# Nanobody substitutions at a helical site on a DUF86 protein

A negatively charged aspartate sits among the leucines and valines of a largely helical site on the target, a DUF86 domain-containing protein. The binder is a nanobody that meets this site through its loops CDR1, CDR2 and CDR3. None of the binders here has been made or assayed, and all structures and outcomes are computed.

Target sequence: MPRSDSERLEDALAAAQAAVSFAGALTLDELRADHLTLAALKYELLVLGEAVGGLSDSVRQSAPDLPWSQLRGLRNVVTHEYFRVSPSILHQVVTVDLPALIPRLDVLLDERQRYA

Starting nanobody: QVQLQESGGGLVQPGGSLRLSCAASGSTISTYTMGWYRQPPGKQREWVATIKSGGGTKYADSVKGRFAISRDNAKNTVYLQMNDLKPEDTAVYYCNARLLLDESWGQGTQVTVSS

Computed backbone of the complex, before any changes:
């Protein structure tokens, strides 16, 4: 069966939370030296971007202030432009961007589940 | 993609003030981390100030207490108030917008502090 919007939002939220859990408390120097965590982080960001990419227009229209294009763009974290995504960018994603976005994704998921 | 355009640069005497503006278009900046960087003559671009989407600010030690970054999300604009300017503040100043994997830069505005 195709995944619902609620299931895809759950996937996105879980991936975002995992990314923060893996690396959100690391310094940039610690992350830069931790190749295993970098790989795990990239996987979670890919999952997050793919989940967002599968959401219906209805979800995006209900929360137009969320950066849907940029969230979907996370799937490009593993593109083959060699060293496009530096550890510095990834560190800012997990220490600044995702912590600010997770609560908003959580509210959206609650709203869709409560009124479904 | 957000596009950024700086303005407000110019020539000013030591001890003077300038206010830089960075107008954004193509996307709202409310979720973006905005920043100012500068490139002094013959030197590498260096970080000056950052303002997070929630309003939290940080400054390089060399400008702390003299510069203030602010944002007006309704006008889609970021500012850098520069007070007590010194010759070492002479540089091209660049606005920066960052969110997730996206990063955008303005073309820069020249600030010259000279007697």
């Amino acid at each position: 069966m195709p995944r619902s919007d609620s299931e895809r939002l759950e996937d996105a939220l879980a991936a975002a939370q995992a990314a923060v859990s893996f690396a959100g408390a690391l310094t940039l120097d610690e992350l830069r030296a931790d190749h295993l965590t970098l790989a795990a982080l990239k996987y979670e960001l890919l999952v997050l971007g793919e989940a967002v990419g599968g959401l219906s227009d209805s979800v995006r229209q209900s929360a137009p202030d969320l950066p849907w294009s940029q969230l979907r763009g996370l799937r490009n974290v593993v593109t083959h432009e060699y060293f496009r995504v530096s550890p510095s960018i990834l560190h800012q994603v997990v220490t600044v961007d995702l912590p600010a976005l997770i609560p908003r994704l959580d509210v959206l998921l609650d709203e869709r589940q409560r009124y479904a | 993609q957000v596009q950024l355009q700086e303005s407000g640069g110019g020539l000013v005497q030591p001890g003077g003030s300038l206010r830089l503006s960075c107008a954004a278009s193509g996307s709202t900046i409310s979720t973006y981390t905005m920043g100012w960087y500068r490139q002094p003559p013959g030197k590498q671009r260096e970080w000056v100030a950052t303002i997070k989407s929630g309003g939290g600010t940080k400054y390089a030690d060399s400008v702390k207490g003299r510069f203030a970054i602010s944002r007006d999300n309704a006008k889609n604009t970021v500012y850098l108030q520069m007070n007590d300017l010194k010759p070492e503040d002479t540089a091209v100043y660049y606005c920066n917008a960052r969110l997730l994997l996206d990063e955008s830069w303005g073309q820069g505005t020249q600030v010259t502090v000279s007697s």

Numbering is sequential along each chain and follows no antibody scheme. The aspartate is target Asp97, which hydrogen-bonds to the backbone of binder Leu100. Each candidate is built from the best design so far and compared with it, and substitutions carry forward only when predicted binding improves.

## CDR3 near target Gln70 and Gln92

Replacing binder Asp102 with Ser is predicted to destabilize the complex. In CDR3, Asp102 packs against target Gln70 and hydrogen-bonds to it, whereas the shorter serine only grazes Gln70 and Arg84. Binder Arg98 also loses its hydrogen bond to target Gln92. Binder Thr33 gains one there, and binder Leu101 reaches target Leu45 and Arg84, but these additions apparently do not compensate.

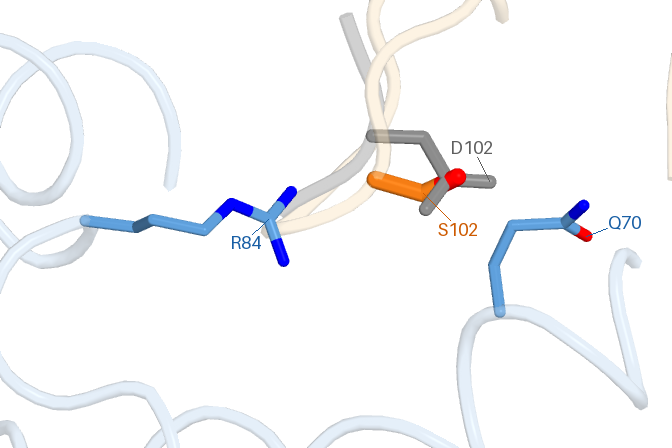
Binder Asp102 to Ser beside target Gln70 and Arg84, with the old side chain gray, the new one orange and target residues blue. Here and below, any dashes link polar atoms that lie close in one sampled model; some don't hold up in repeat predictions, and the text doesn't count them.

With binder Arg98 changed to Met, binding is presumably reduced. This CDR3 arginine both packs against target Gln92 and hydrogen-bonds to it. Methionine keeps much of the length but lacks the polar tip, and rests against target Ile89 instead. That hydrophobic contact seems a poor exchange for the glutamine.

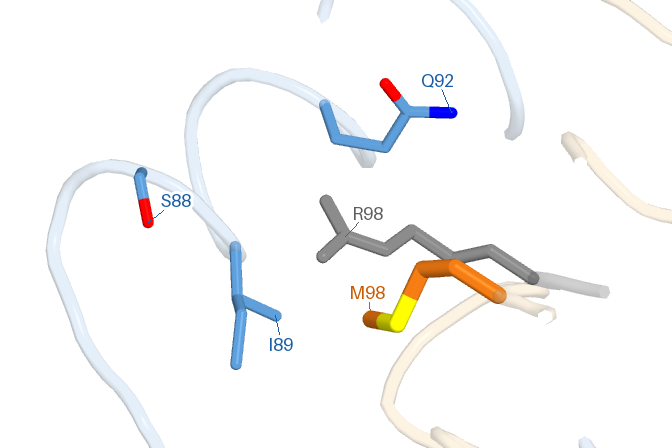
Binder Arg98 to Met, with target Ser88, Ile89 and Gln92.

Changing binder Leu99 to Pro produces much weaker predicted binding. The CDR3 leucine lies against target Pro67, Gln70 and Asp97, while the proline candidate cannot be placed reliably on the target. Proline has less reach and restricts the backbone, which may disturb the neighboring hydrogen bond to Asp97.

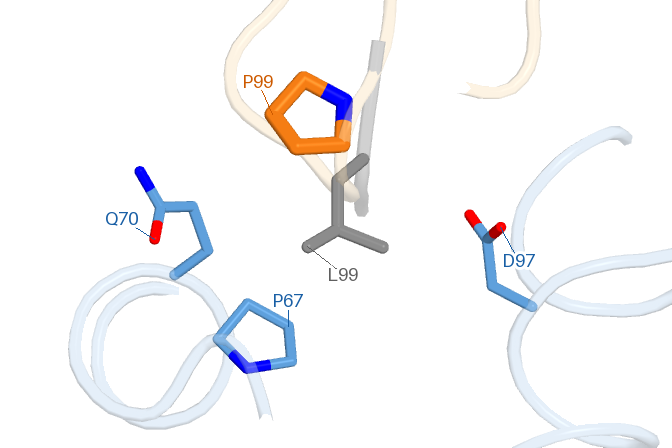
Binder Leu99 to Pro, with target Pro67, Gln70 and Asp97.

## The flanking loops, CDR2 and CDR1

When binder Lys52 becomes Ala, predicted binding holds steady. The CDR2 lysine packs against target Val96, and alanine makes no lasting contact. Binder Arg98 meanwhile gains a salt bridge to target Asp97, so either the lysine contributes little or the new charge pair offsets its loss. Lys52 is retained.

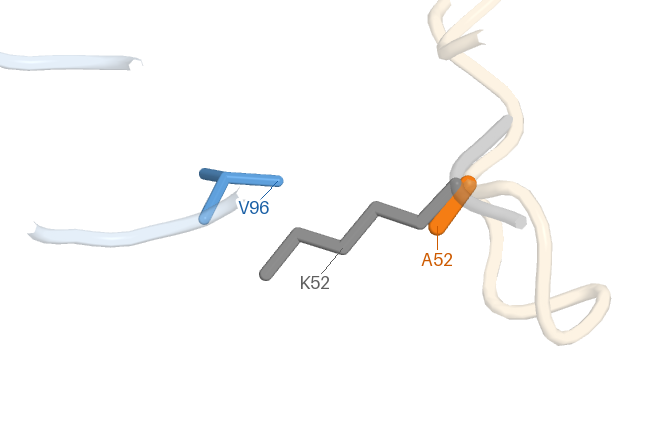
Binder Lys52 to Ala, with target Val96.

If binder Tyr32 is changed to Ser, binding is expected to stay about the same. The CDR1 tyrosine hydrogen-bonds to target Gln70, an interaction the much shorter serine does not keep, while binder Thr28 comes to rest against target Asp65. The tyrosine's bond appears dispensable, though without a gain Tyr32 stays.

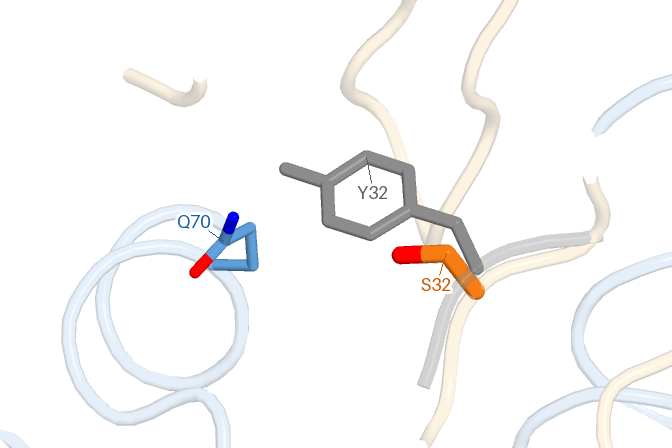
Binder Tyr32 to Ser, with target Gln70.

## The hydrophobic surface beneath CDR3

Together, binder Thr33 to Pro, Lys52 to Arg and Leu100 to Thr appear highly detrimental to predicted binding. No dependable pose emerges. Thr33 in CDR1 only skims the target and Lys52 meets Val96, but Leu100 in CDR3 packs against target Gln70, Leu71, Leu74, Asp97 and Leu101. A small, polar threonine plausibly fills that space badly, although the other substitutions may share the blame.

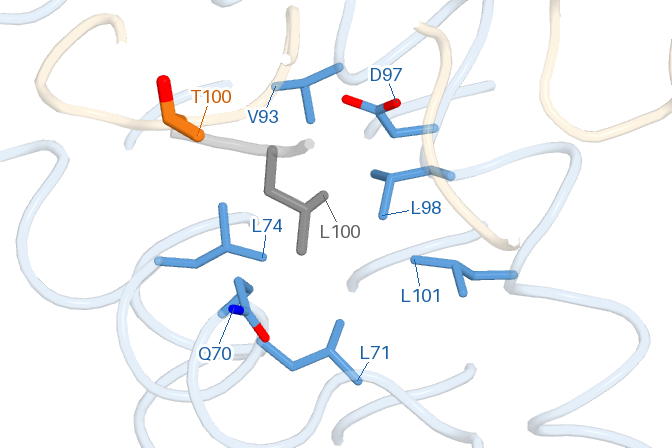
Binder Leu100 to Thr, overlaid on the earlier pose, with target Gln70, Leu71, Leu74, Val93, Asp97, Leu98 and Leu101.

The computed outcome of binder Leu100 to Ile with Leu101 to Val is a greatly destabilized complex, whose arrangement is uncertain. Binder Leu101, also in CDR3, normally covers target Leu74, Val77 and Val85. Both replacements are hydrophobic but branch close to the backbone, and valine is also shorter. Shape may therefore matter as well as hydrophobicity.

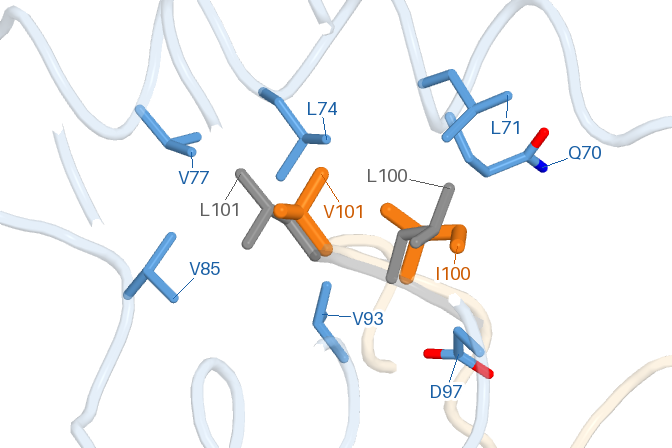
Binder Leu100 to Ile and Leu101 to Val, with target Gln70, Leu71, Leu74, Val77, Val85, Val93 and Asp97.

With binder Thr33 changed to Ser and Leu100 to Ile, binding is presumably much reduced. Again the model finds no convincing placement. Thr33 has only marginal contact with target Gln92, Val96 and Asp97, so suspicion falls on the isoleucine shared with the previous candidate, though it is not tested alone.

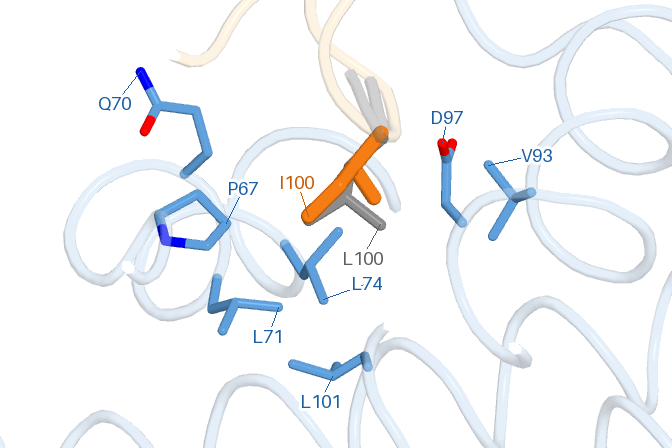
Binder Leu100 to Ile, with target Pro67, Gln70, Leu71, Leu74, Val93, Asp97 and Leu101.

Changing binder Leu101 to Asp yields far weaker predicted binding and no trustworthy pose. This single substitution offers a carboxylate to target Leu74, Val77 and Val85 in place of a hydrocarbon. Shedding water from a charged group is costly, and these side chains probably give nothing in return.

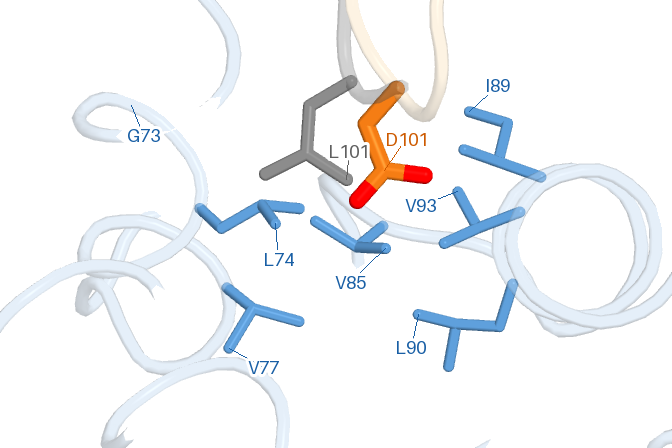
Binder Leu101 to Asp, overlaid on the earlier pose, with target Gly73, Leu74, Val77, Val85, Ile89, Leu90 and Val93.

## Around target Pro67 and Val96

When binder Thr31 becomes Val and Leu99 becomes Lys, predicted binding deteriorates sharply. The resulting complex is too uncertain to interpret. Thr31 in CDR1 only brushes target Asp65, Pro67 and Arg104, making Leu99 the likelier loss. Despite the nearby target Asp97, a charged lysine may be ill suited to packing against Pro67.

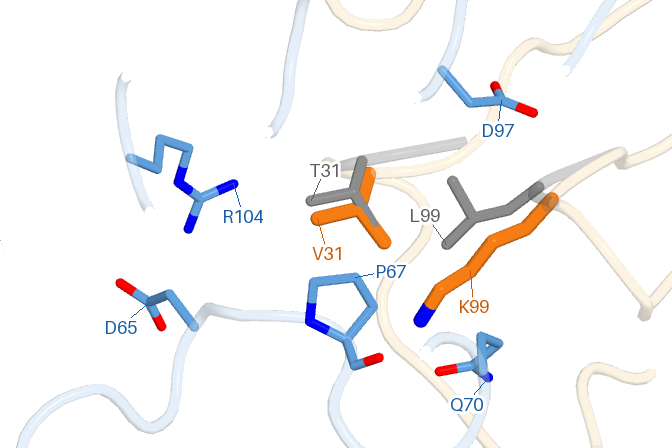
Binder Leu99 to Lys and Thr31 to Val, overlaid on the earlier pose, with target Asp65, Pro67, Gln70, Asp97 and Arg104.

If binder Thr31 to Leu, Lys52 to Phe and Arg98 to Thr are introduced together, binding is expected to improve. Leu31 turns a glancing approach into packing against target Pro67. Phe52 meets target Val96 with a nonpolar ring, and Thr98 keeps the hydrogen bond to target Gln92 without the arginine's packing. Better hydrophobic coverage is a plausible cause, but no substitution can be credited individually. All three carry forward as the best design so far.

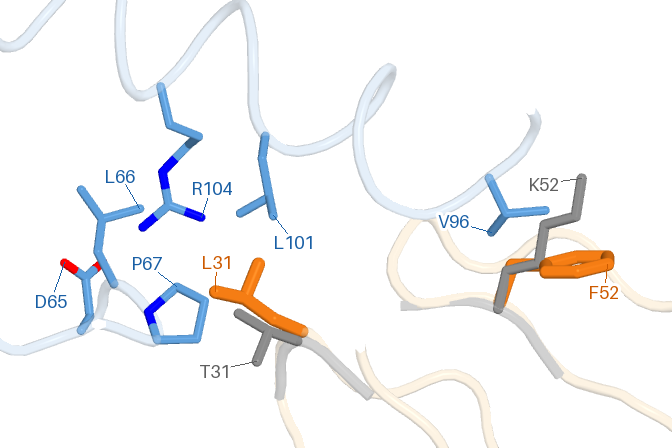
Binder Thr31 to Leu and Lys52 to Phe, with target Asp65, Leu66, Pro67, Val96, Leu101 and Arg104.

## The CDR3 tip and its neighbors

Binder Tyr32 to His with Leu100 to Gly appears severely detrimental to predicted binding, leaving no credible pose. Glycine removes the side chain that lies against target Leu71 and Leu74, and it loosens the loop. Because Tyr32 earlier gave up its bond to target Gln70 at no evident cost, the glycine is the more probable cause.

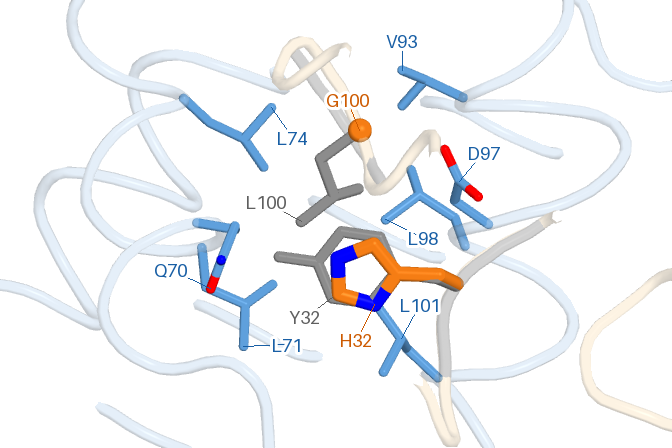
Binder Leu100 to Gly and Tyr32 to His, overlaid on the earlier pose, with target Gln70, Leu71, Leu74, Val93, Asp97, Leu98 and Leu101.

Replacing binder Leu101 with Trp leaves the predicted stability of the complex essentially unchanged. In this design the leucine touches target Leu74 and Val77. Tryptophan extends to Leu45, Arg84, Val85, Ile89, Leu90 and Val93, and hydrogen-bonds with Arg84. Binder Leu31 gains target Ala100, while binder Leu100 gains target Val93 but loses target Leu74 and Leu101. The pocket evidently has room for a large ring, yet the rearrangement may cancel the benefit, and the substitution is not kept.

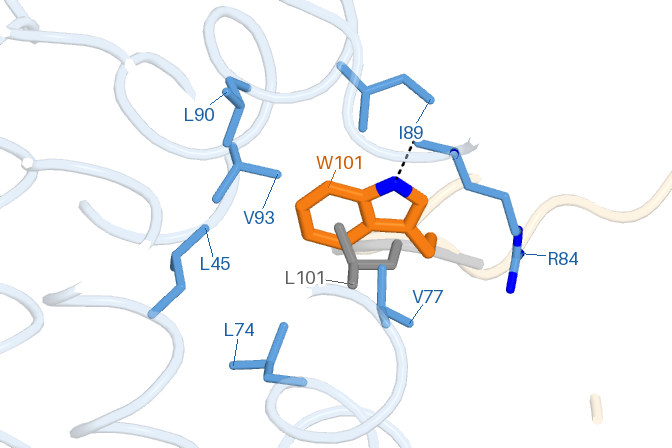
Binder Leu101 to Trp, with target Leu45, Leu74, Val77, Arg84, Ile89, Leu90 and Val93.

With binder Ser53 changed to Thr, Leu101 to Glu and Asp102 to Thr, binding is presumably far poorer. The candidate has no well-defined position on the target. Ser53 in CDR2 scarcely reaches target Ala100, and Asp102 packs against target Gln70. Glutamate brings a charge to the same hydrophobic pocket as the earlier aspartate, which could explain the result, though the threonines may contribute.

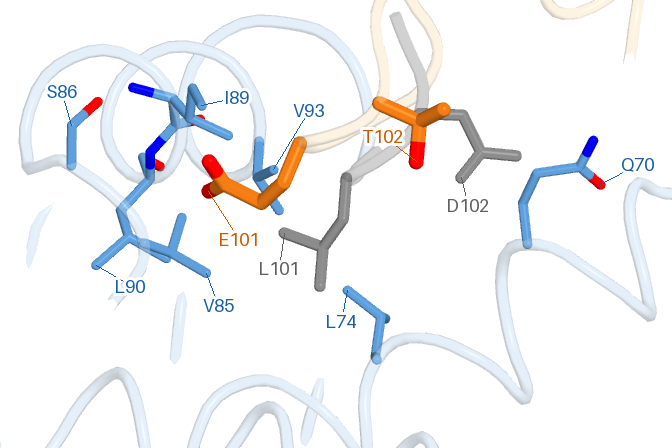
Binder Leu101 to Glu and Asp102 to Thr, overlaid on the earlier pose, with target Gln70, Leu74, Val85, Ser86, Ile89, Leu90 and Val93.

Binder Thr33 to Gln with Leu100 to Met produces much weaker predicted binding. Gln33 adds a hydrogen bond to target Gln92. Met100 keeps the backbone bond to target Asp97 and most of the leucine's packing, exchanging target Leu101 for Leu98. These modest differences do not explain so large a loss.

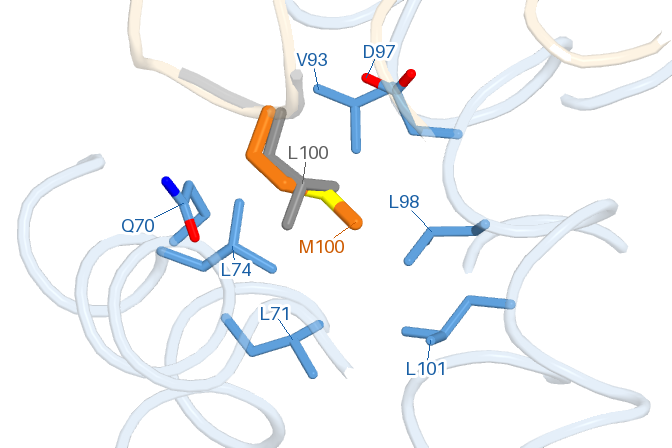
Binder Leu100 to Met, with target Gln70, Leu71, Leu74, Val93, Asp97, Leu98 and Leu101.

When binder Leu99 becomes Phe and Leu101 becomes Trp, predicted binding improves. Phe99 keeps the leucine's current contacts with target Pro67 and Gln70 and adds Leu71 and Asp97, while Trp101 fills its pocket as before. In CDR1, binder Thr28 and Ser30 gain hydrogen bonds to the backbone of target Asp65. Binder Tyr32 loses its bond to target Gln70, and binder Leu100 loses contact with Gln70 and Leu74. Since tryptophan alone makes little difference, the gain probably depends on the broader phenylalanine, by itself or in partnership. Both substitutions enter the best design so far.

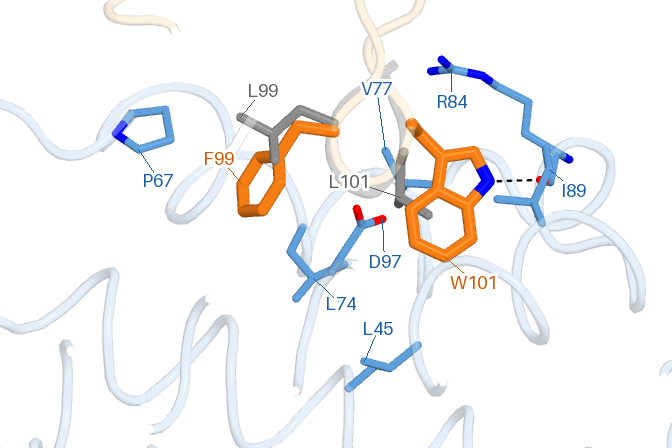
Binder Leu101 to Trp and Leu99 to Phe, with target Leu45, Pro67, Leu74, Val77, Arg84, Ile89 and Asp97.

If binder Thr98 is changed back to Arg, binding is expected to improve. In the current design, threonine makes only faint contact with target Gln92 and Asp97. Arginine's length and polar tip restore both packing and a hydrogen bond to Gln92. It is carried forward, and the result suggests that threonine was not the source of the earlier joint gain.

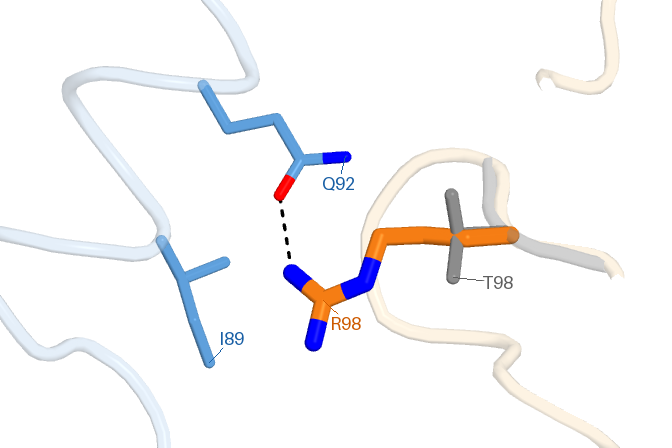
Binder Thr98 to Arg, with target Ile89 and Gln92.

## The interface as a whole

This last candidate is the best overall. It carries Thr31 to Leu, Lys52 to Phe, Leu99 to Phe and Leu101 to Trp, has a confidently modelled interface, and is predicted to bind far better than the starting nanobody.

Final nanobody: QVQLQESGGGLVQPGGSLRLSCAASGSTISLYTMGWYRQPPGKQREWVATIFSGGGTKYADSVKGRFAISRDNAKNTVYLQMNDLKPEDTAVYYCNARFLWDESWGQGTQVTVSS

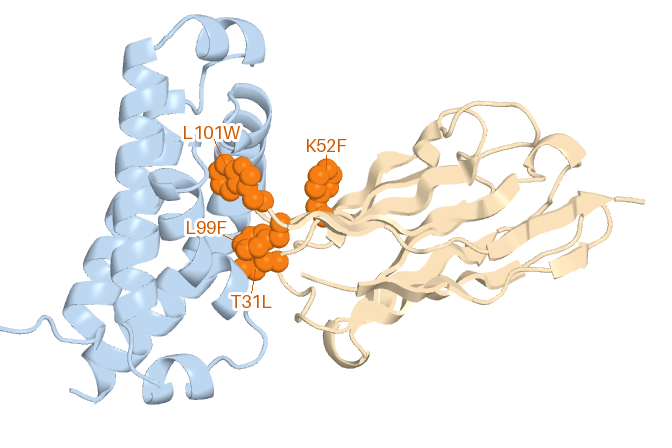
The final complex, with the target pale blue, the binder pale orange and side chains that differ from the start as orange spheres.

The predictions favor a hydrophobic CDR3 core at binder positions 99 to 101. Phenylalanine suits position 99, over target Pro67 and Leu71. Position 100 favors leucine, with its backbone bonded to target Asp97, although every alternative there comes with another substitution. Position 101 accepts leucine or tryptophan against target Leu74 and Val77, with tryptophan preferred in combination with Phe99.

Around that core, the models favor binder Arg98 for target Gln92 and Asp102 for target Gln70. Nonpolar residues at binder positions 31 and 52 suit target Pro67 and Val96, on joint evidence only. They disfavor proline at 99, methionine at 98, serine at 102 and charge at 101, and less certainly lysine at 99 or any replacement of binder Leu100.